The target is an FAD-dependent pyridine nucleotide-disulfide oxidoreductase from Streptosporangiaceae.

Target sequence, possibly a single domain: MAVVERDDVRRLLESPAPDATLVLVEGRCEVVPGDAADGLVIASRRDLEDEVGGEDLDDGQLGRLADRLDSVVRDLGA

Starting nanobody, numbered sequentially along the chain: EVQLVESGGGVVQPGRSLRLSCAASGFTLRVRIMHWVRQAPGKGLEWIGNIFTNGDTNYNPSLKSLVTISRDDSTNTLYLQMNSLRAEDTAIYYCARENMLTLELSYWGKGTLVTVSS

Predicted structure:
């Protein structure tokens, strides 16, 4: 069962806040303002946008990002 | 914003050991695959090794016995330990972050110069 899913990544990238971050809080991923994190920051909207070159991602690219972020989160949960 | 700053370089004698640091800011180091790369004067880039999110490491086979990559999550700092240094280890040493989508090295530090000389 994935902790980080495609829709989580989509919600992060589509957030209106430029400093939005994906955080791990009590075993769940949440998208919050950058300074409001209570937990481990996994990725910021700005950082991910820089990695993808500022273009919209297709579903496959979103899935690959989600899979990689999910792998990271599972390593942290151990 | 993402920044990587290497430090710990300098002039050292052959046979000595040296530990380089890479201070990361603007992102959580623990959740990223990080690399060390060096460039000797007049040469191309030489990959040293990487450290995965689970802590596993891979090394350039020619350097494997001489280097160790580690990190400290509490200080957001990446390390490169180098032992038994020789003149051919003189280089600028860089840390770099792997892009999650393309797998290319996309963010690089400014580098720190290590000169091995008697």

All structures and changes in binding described here are computed predictions, not measurements.

What does R97D/Y107E do to the binder's CDR3, where R97 forms a salt bridge with target D47 and Y107 grazes target D47 and D50? The design is predicted to bind far worse, and no reliable complex emerges. Two new carboxylates probably repel this acidic patch, though their separate effects are unknown.

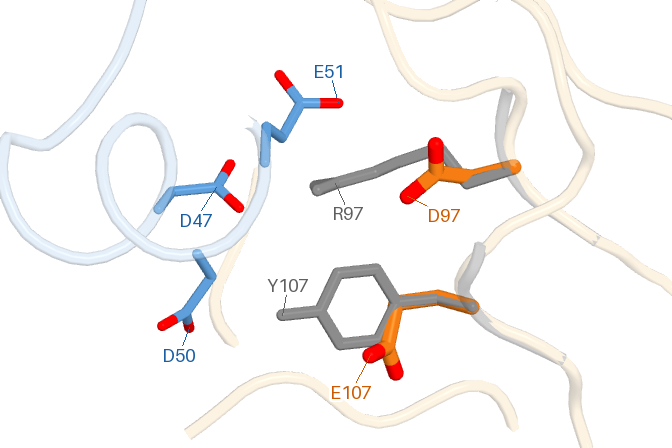
R97D/Y107E is overlaid on the earlier design's pose, with old side chains gray, new ones orange and target D47, D50 and E51 blue. Throughout, dashed lines are the polar contacts of just the one model drawn; the discussion ignores those that don't recur across predictions.

Back in the starting design, E98 in CDR3 only brushes target E51. How does E98H fare? The result is a large predicted loss, with no dependable placement of the binder. So faint a contact does not explain this, but the glutamate may help shape its own loop.

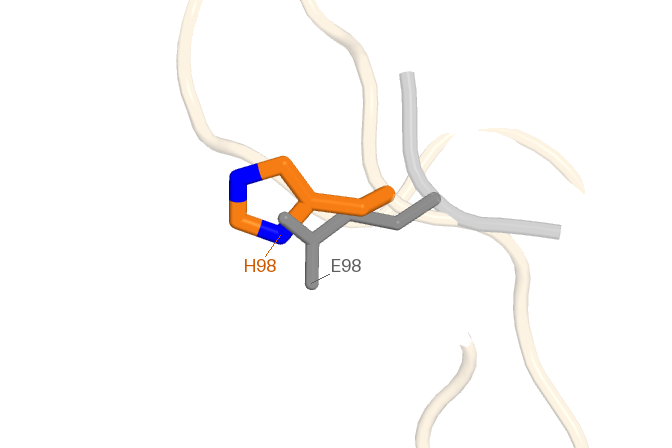
E98H is shown with no target residue near enough to draw.

The starting design's L101, also in CDR3, rests against target V52. What follows from L101Y? Predicted binding is stronger, making this the best design so far. The tyrosine keeps the V52 contact, reaches target L57 and hydrogen-bonds to target Q61. Its ring likely covers more nonpolar surface while presenting a hydroxyl that leucine lacks.

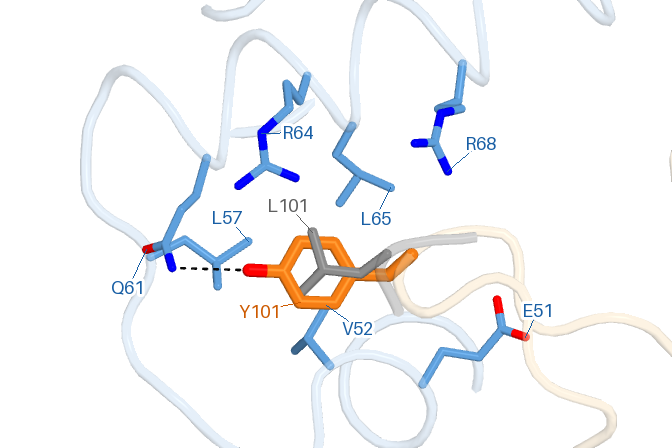
L101Y appears among target residues including V52, L57, Q61 and R68.

In CDR2, N54 lies against target D75. What happens with N54R? The design is predicted to bind worse, so the swap is dropped. Arginine still touches D75 but forms no salt bridge despite its opposite charge. The contacts give no clear cause, although such a long side chain may be awkward to accommodate.

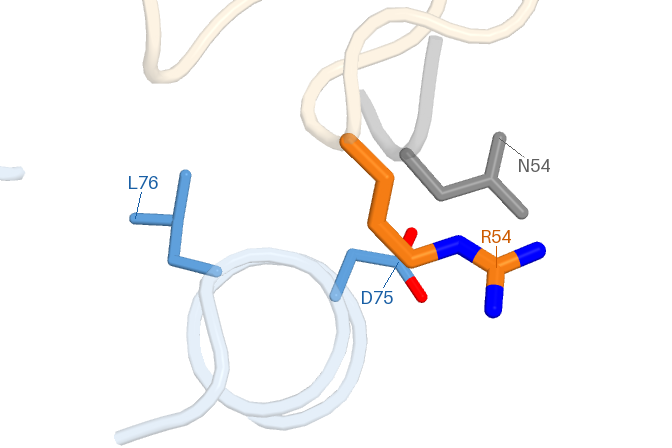
N54R is shown beside target D75 and L76.

R32 in CDR1 forms salt bridges with target D47 and E51, while L103 in CDR3 leans on target R68. What is the effect of R32K/L103I? The pair is predicted to destabilize the complex and is set aside. Both new residues keep the same partners, so the contacts leave the loss unexplained. Lysine may bridge the acids less well than arginine's broad guanidinium group, or isoleucine's branching may suit the loop less.

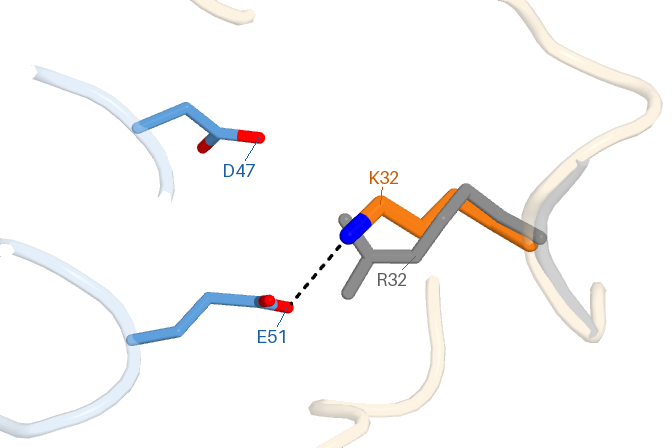
R32K is shown with target D47 and E51.

In the best design so far, N54 touches target D75 and Y107 hydrogen-bonds to target D50. How does N54S/Y107V compare? It brings a predicted gain, and both swaps are carried forward alongside L101Y. Serine only skims D75, and valine has no lasting target contact. The hydrogen bond to D50 thus seems dispensable, but the contacts do not explain the gain, and neither swap can be credited alone.

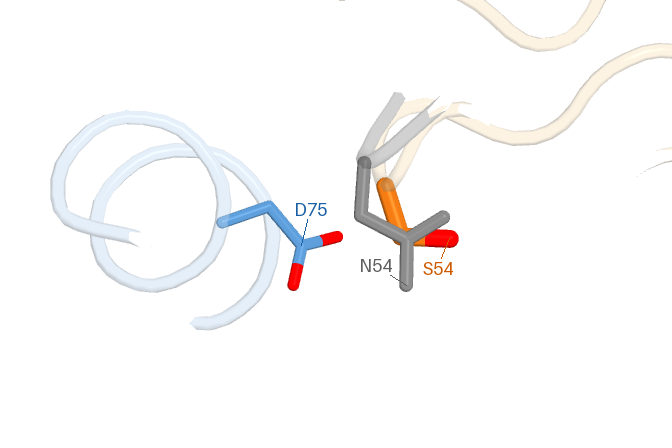
N54S is shown next to target D75.

R30 in CDR1 sits against target L76, and T53 in CDR2 touches and hydrogen-bonds to target D75. What comes of R30W/T53N? Predicted binding is much weaker. Tryptophan contacts target L40 and L76, while asparagine touches target V72 and hydrogen-bonds to its backbone and to D75. However, binder V31 loses its contact with target I42. The new residues may shift CDR1 away from nonpolar packing that matters more than what they add.

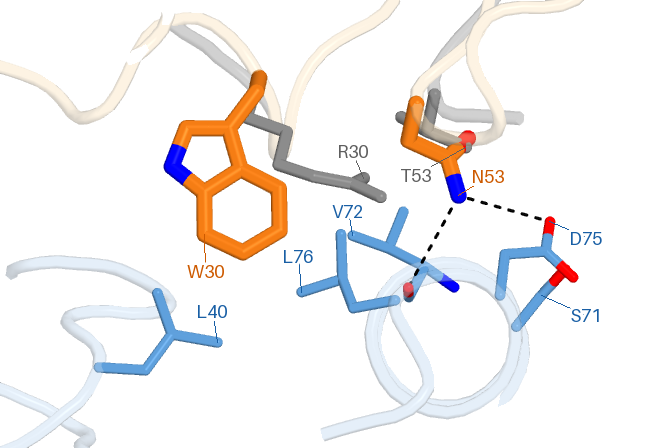
R30W/T53N appears with target L40, S71, V72, D75 and L76.

Binder Y101 now lies against target V52 and L57, hydrogen-bonds to target E55 and Q61, and bonds through its backbone to target R68. What does Y101L do? It gives a predicted loss, so tyrosine stays. Of those partners, leucine keeps only V52. Elsewhere, binder M100 gains packing against R68 and binder T53 loses its packing against target D75. The reversal supports the inference that tyrosine's reach and hydroxyl suit this site.

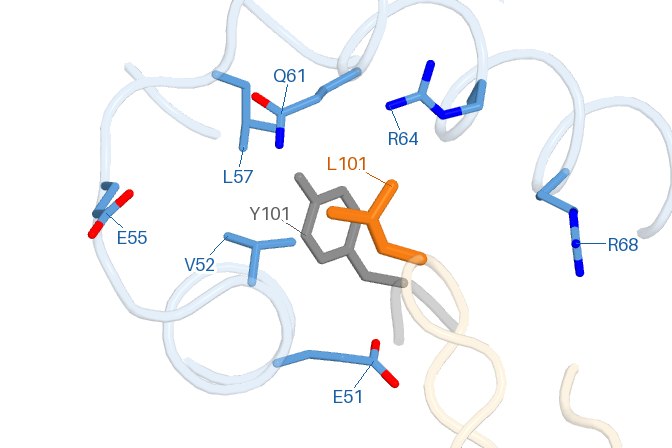
Y101L is shown among target residues including V52, E55, L57, Q61 and R68.

How does R32Y/S106D fare, given that binder R32 pairs with target D47 and E51, and S106 in CDR3 just grazes E51? It is predicted to destabilize the complex severely, leaving no trustworthy bound arrangement. Removing a positive charge and adding a negative one near these acids is a plausible cause, though the two swaps cannot be separated here.

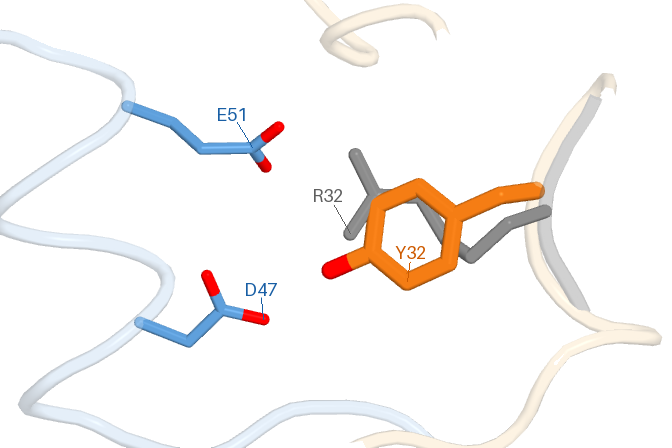
R32Y is laid onto the earlier design's pose beside target D47 and E51.

L29 in CDR1 has no consistent target contact, and binder S106 lightly touches target E51. What results from L29I/S106G? The design is predicted to bind better and becomes the best design so far, with both swaps kept. Neither new residue holds a contact with the target, so the effect is probably indirect. Isoleucine might adjust the packing beneath CDR1, or glycine might let CDR3 bend more comfortably.

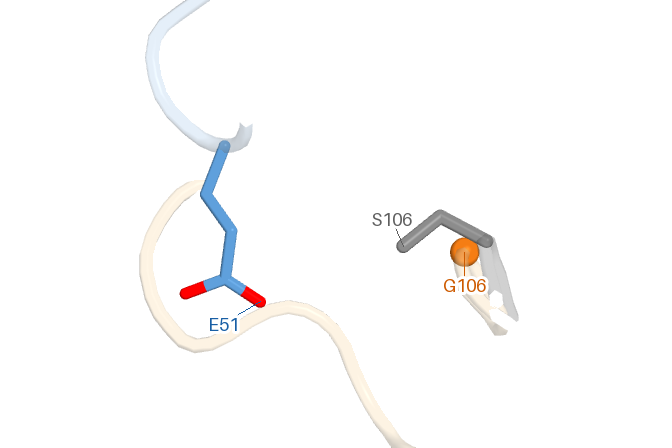
S106G is shown with target E51.

V31 in CDR1 nestles against target I42, V72 and L76. What happens with V31K? Predicted binding is far weaker, and the binder cannot be placed with confidence. Lysine would bring a long, charged side chain into a nonpolar patch, where it would likely shed water without finding a compensating partner.

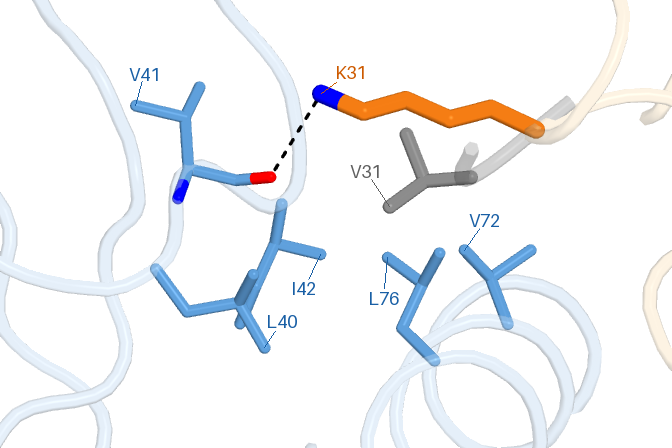
V31K appears with target L40, V41, I42, V72 and L76.

In the best design so far, S54 rests against target D75. How does S54E compare? Predicted binding is about the same, and serine is retained. Glutamate puts its negative charge near that of D75 at no evident cost, perhaps because water screens the pair. Together with the predicted loss for N54R, this suggests that simple charge matching does not govern the position.

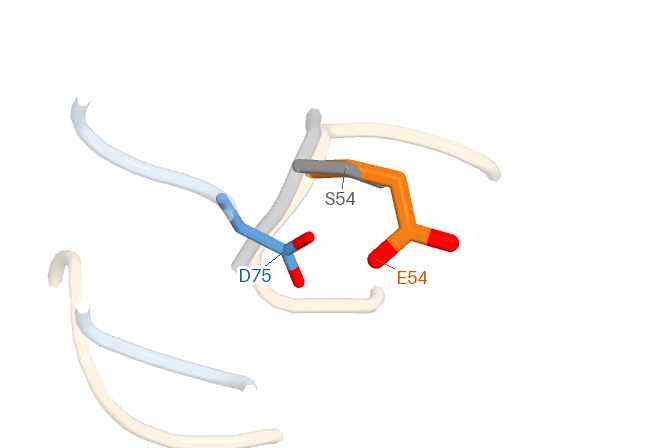
S54E is shown beside target D75.

Binder R32 bridges target D47 and E51, while binder Y101 engages target V52, L57, Q61 and R68. What does R32Y/Y101L do? The predicted loss is large, and no credible complex results. Y101L alone costs less in an earlier design, which suggests that losing the R32 salt bridges adds to the damage.

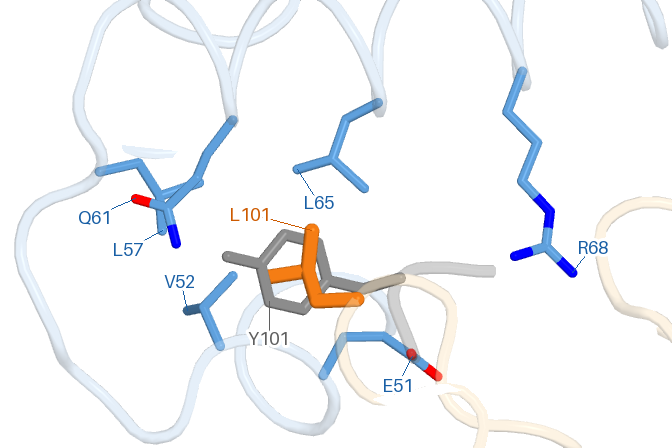
Y101L is shown with target residues including V52, L57, Q61 and R68.

What about V31W, at the CDR1 valine that touches target I42, V72 and L76? This design is predicted to bind much worse, with no reliable bound structure. Tryptophan is largely nonpolar but probably too bulky here. Since lysine also brings a large predicted loss, the site appears to favor a side chain that is both compact and nonpolar.

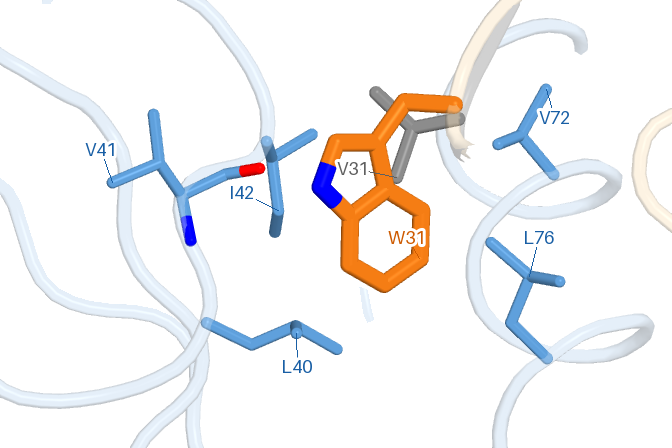
V31W appears with target L40, V41, I42, V72 and L76.

Binder R32 pairs with target D47 and E51, and binder E98 makes only glancing contact with E51. What follows from R32D/E98Y? The swaps are predicted to destabilize the complex greatly, and the binder's position becomes uncertain. Aspartate would face two like charges, making repulsion likely. Yet E98H alone also gives a large predicted loss, so either swap could be responsible.

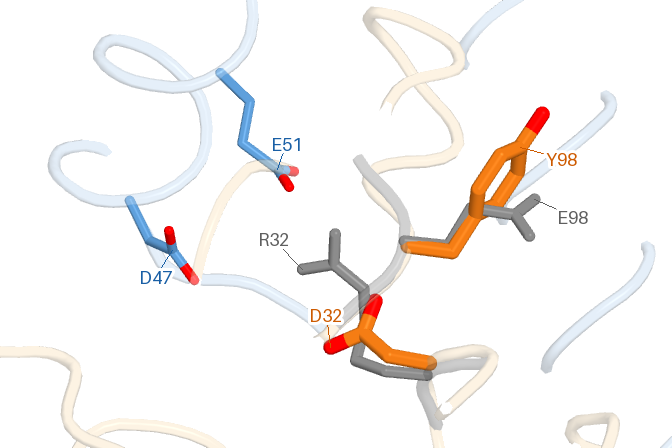
R32D/E98Y is overlaid on the earlier design's pose with target D47 and E51.

In CDR3, Y101 contacts target V52, L57, Q61 and R68, and L103 also lies against R68. How does Y101L/L103G fare? Predicted binding is much weaker. L101 keeps the V52 contact and the backbone hydrogen bond to R68 but loses L57 and Q61, while G103 has no stable target contact. The drop exceeds that of Y101L alone in an earlier design, suggesting that L103 helps by packing or by steadying the loop.

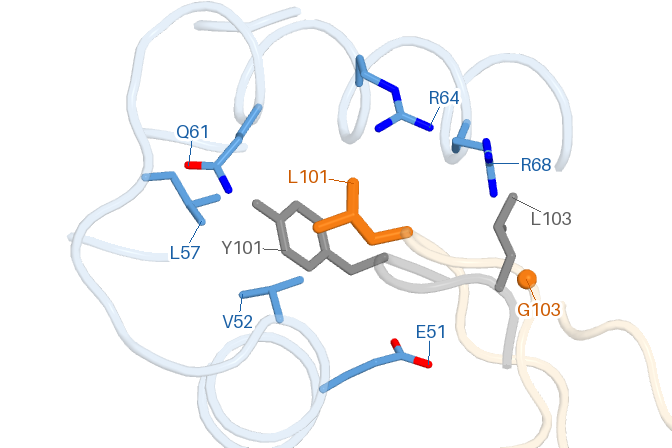
Y101L/L103G appears among target residues including V52, L57, Q61 and R68.

Binder Y101 covers target V52 and L57 and hydrogen-bonds to target Q61 and, through its backbone, R68. What is the effect of Y101Q? It produces a large predicted loss, with no convincing bound arrangement. Glutamine can form hydrogen bonds, yet it fares worse than leucine does as a single swap, so nonpolar surface is probably the main need here.

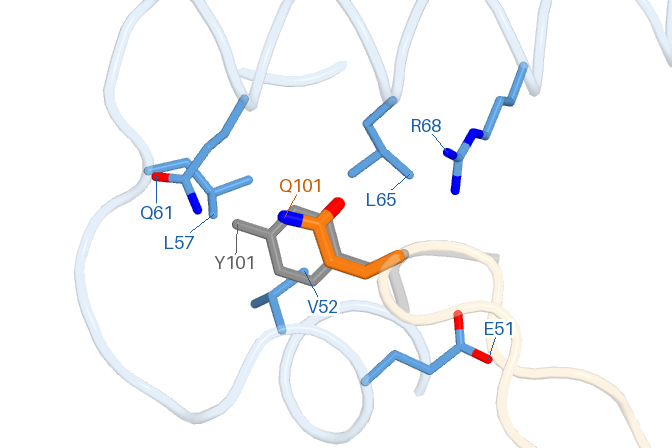
Y101Q is shown with target E51, V52, L57, Q61, L65 and R68.

The best design overall carries L29I/N54S/L101Y/S106G/Y107V. It is predicted to bind far better than the start, and its interface is modelled with confidence.

Final sequence: EVQLVESGGGVVQPGRSLRLSCAASGFTIRVRIMHWVRQAPGKGLEWIGNIFTSGDTNYNPSLKSLVTISRDDSTNTLYLQMNSLRAEDTAIYYCARENMYTLELGVWGKGTLVTVSS

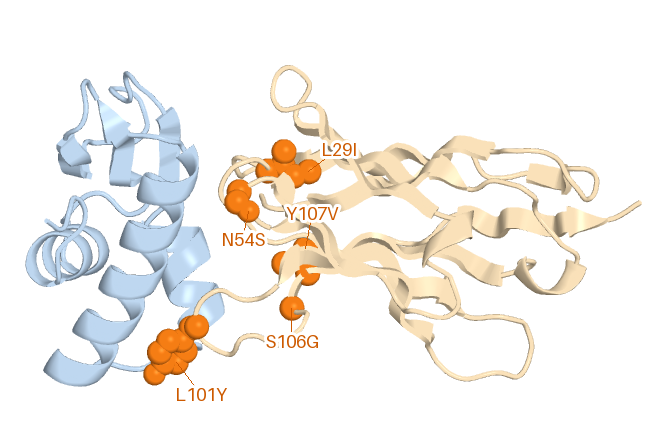
The whole final complex shows the target in pale blue and the binder in pale orange, with side chains that differ from the start as orange spheres.

The predictions favor a binder that meets target D47 and E51 with positive charge, supplied here by R32 and R97. They also favor a compact nonpolar residue at binder position 31 against target I42, V72 and L76. At position 101 they prefer tyrosine, which covers target V52 and L57 and hydrogen-bonds to Q61, and L101Y is the only swap to give a predicted gain on its own.

Around these positions, binder M100 lies against target L65 and L69, binder L103 against target R68, and binder R30 against target L76. Binder T28, T53 and N99 add hydrogen bonds to target V41, D75 and E51, respectively, though no single swap tests any of these supporting residues. Binder position 54 accepts serine or glutamate, and positions 106 and 107 appear to need no direct contact.

The predictions argue against new acidic residues facing target D47 and E51, lysine or tryptophan at binder position 31, arginine at 54, leucine or glutamine at 101, and the R30W/T53N pair. They also favor keeping binder E98, even though it hardly meets the target.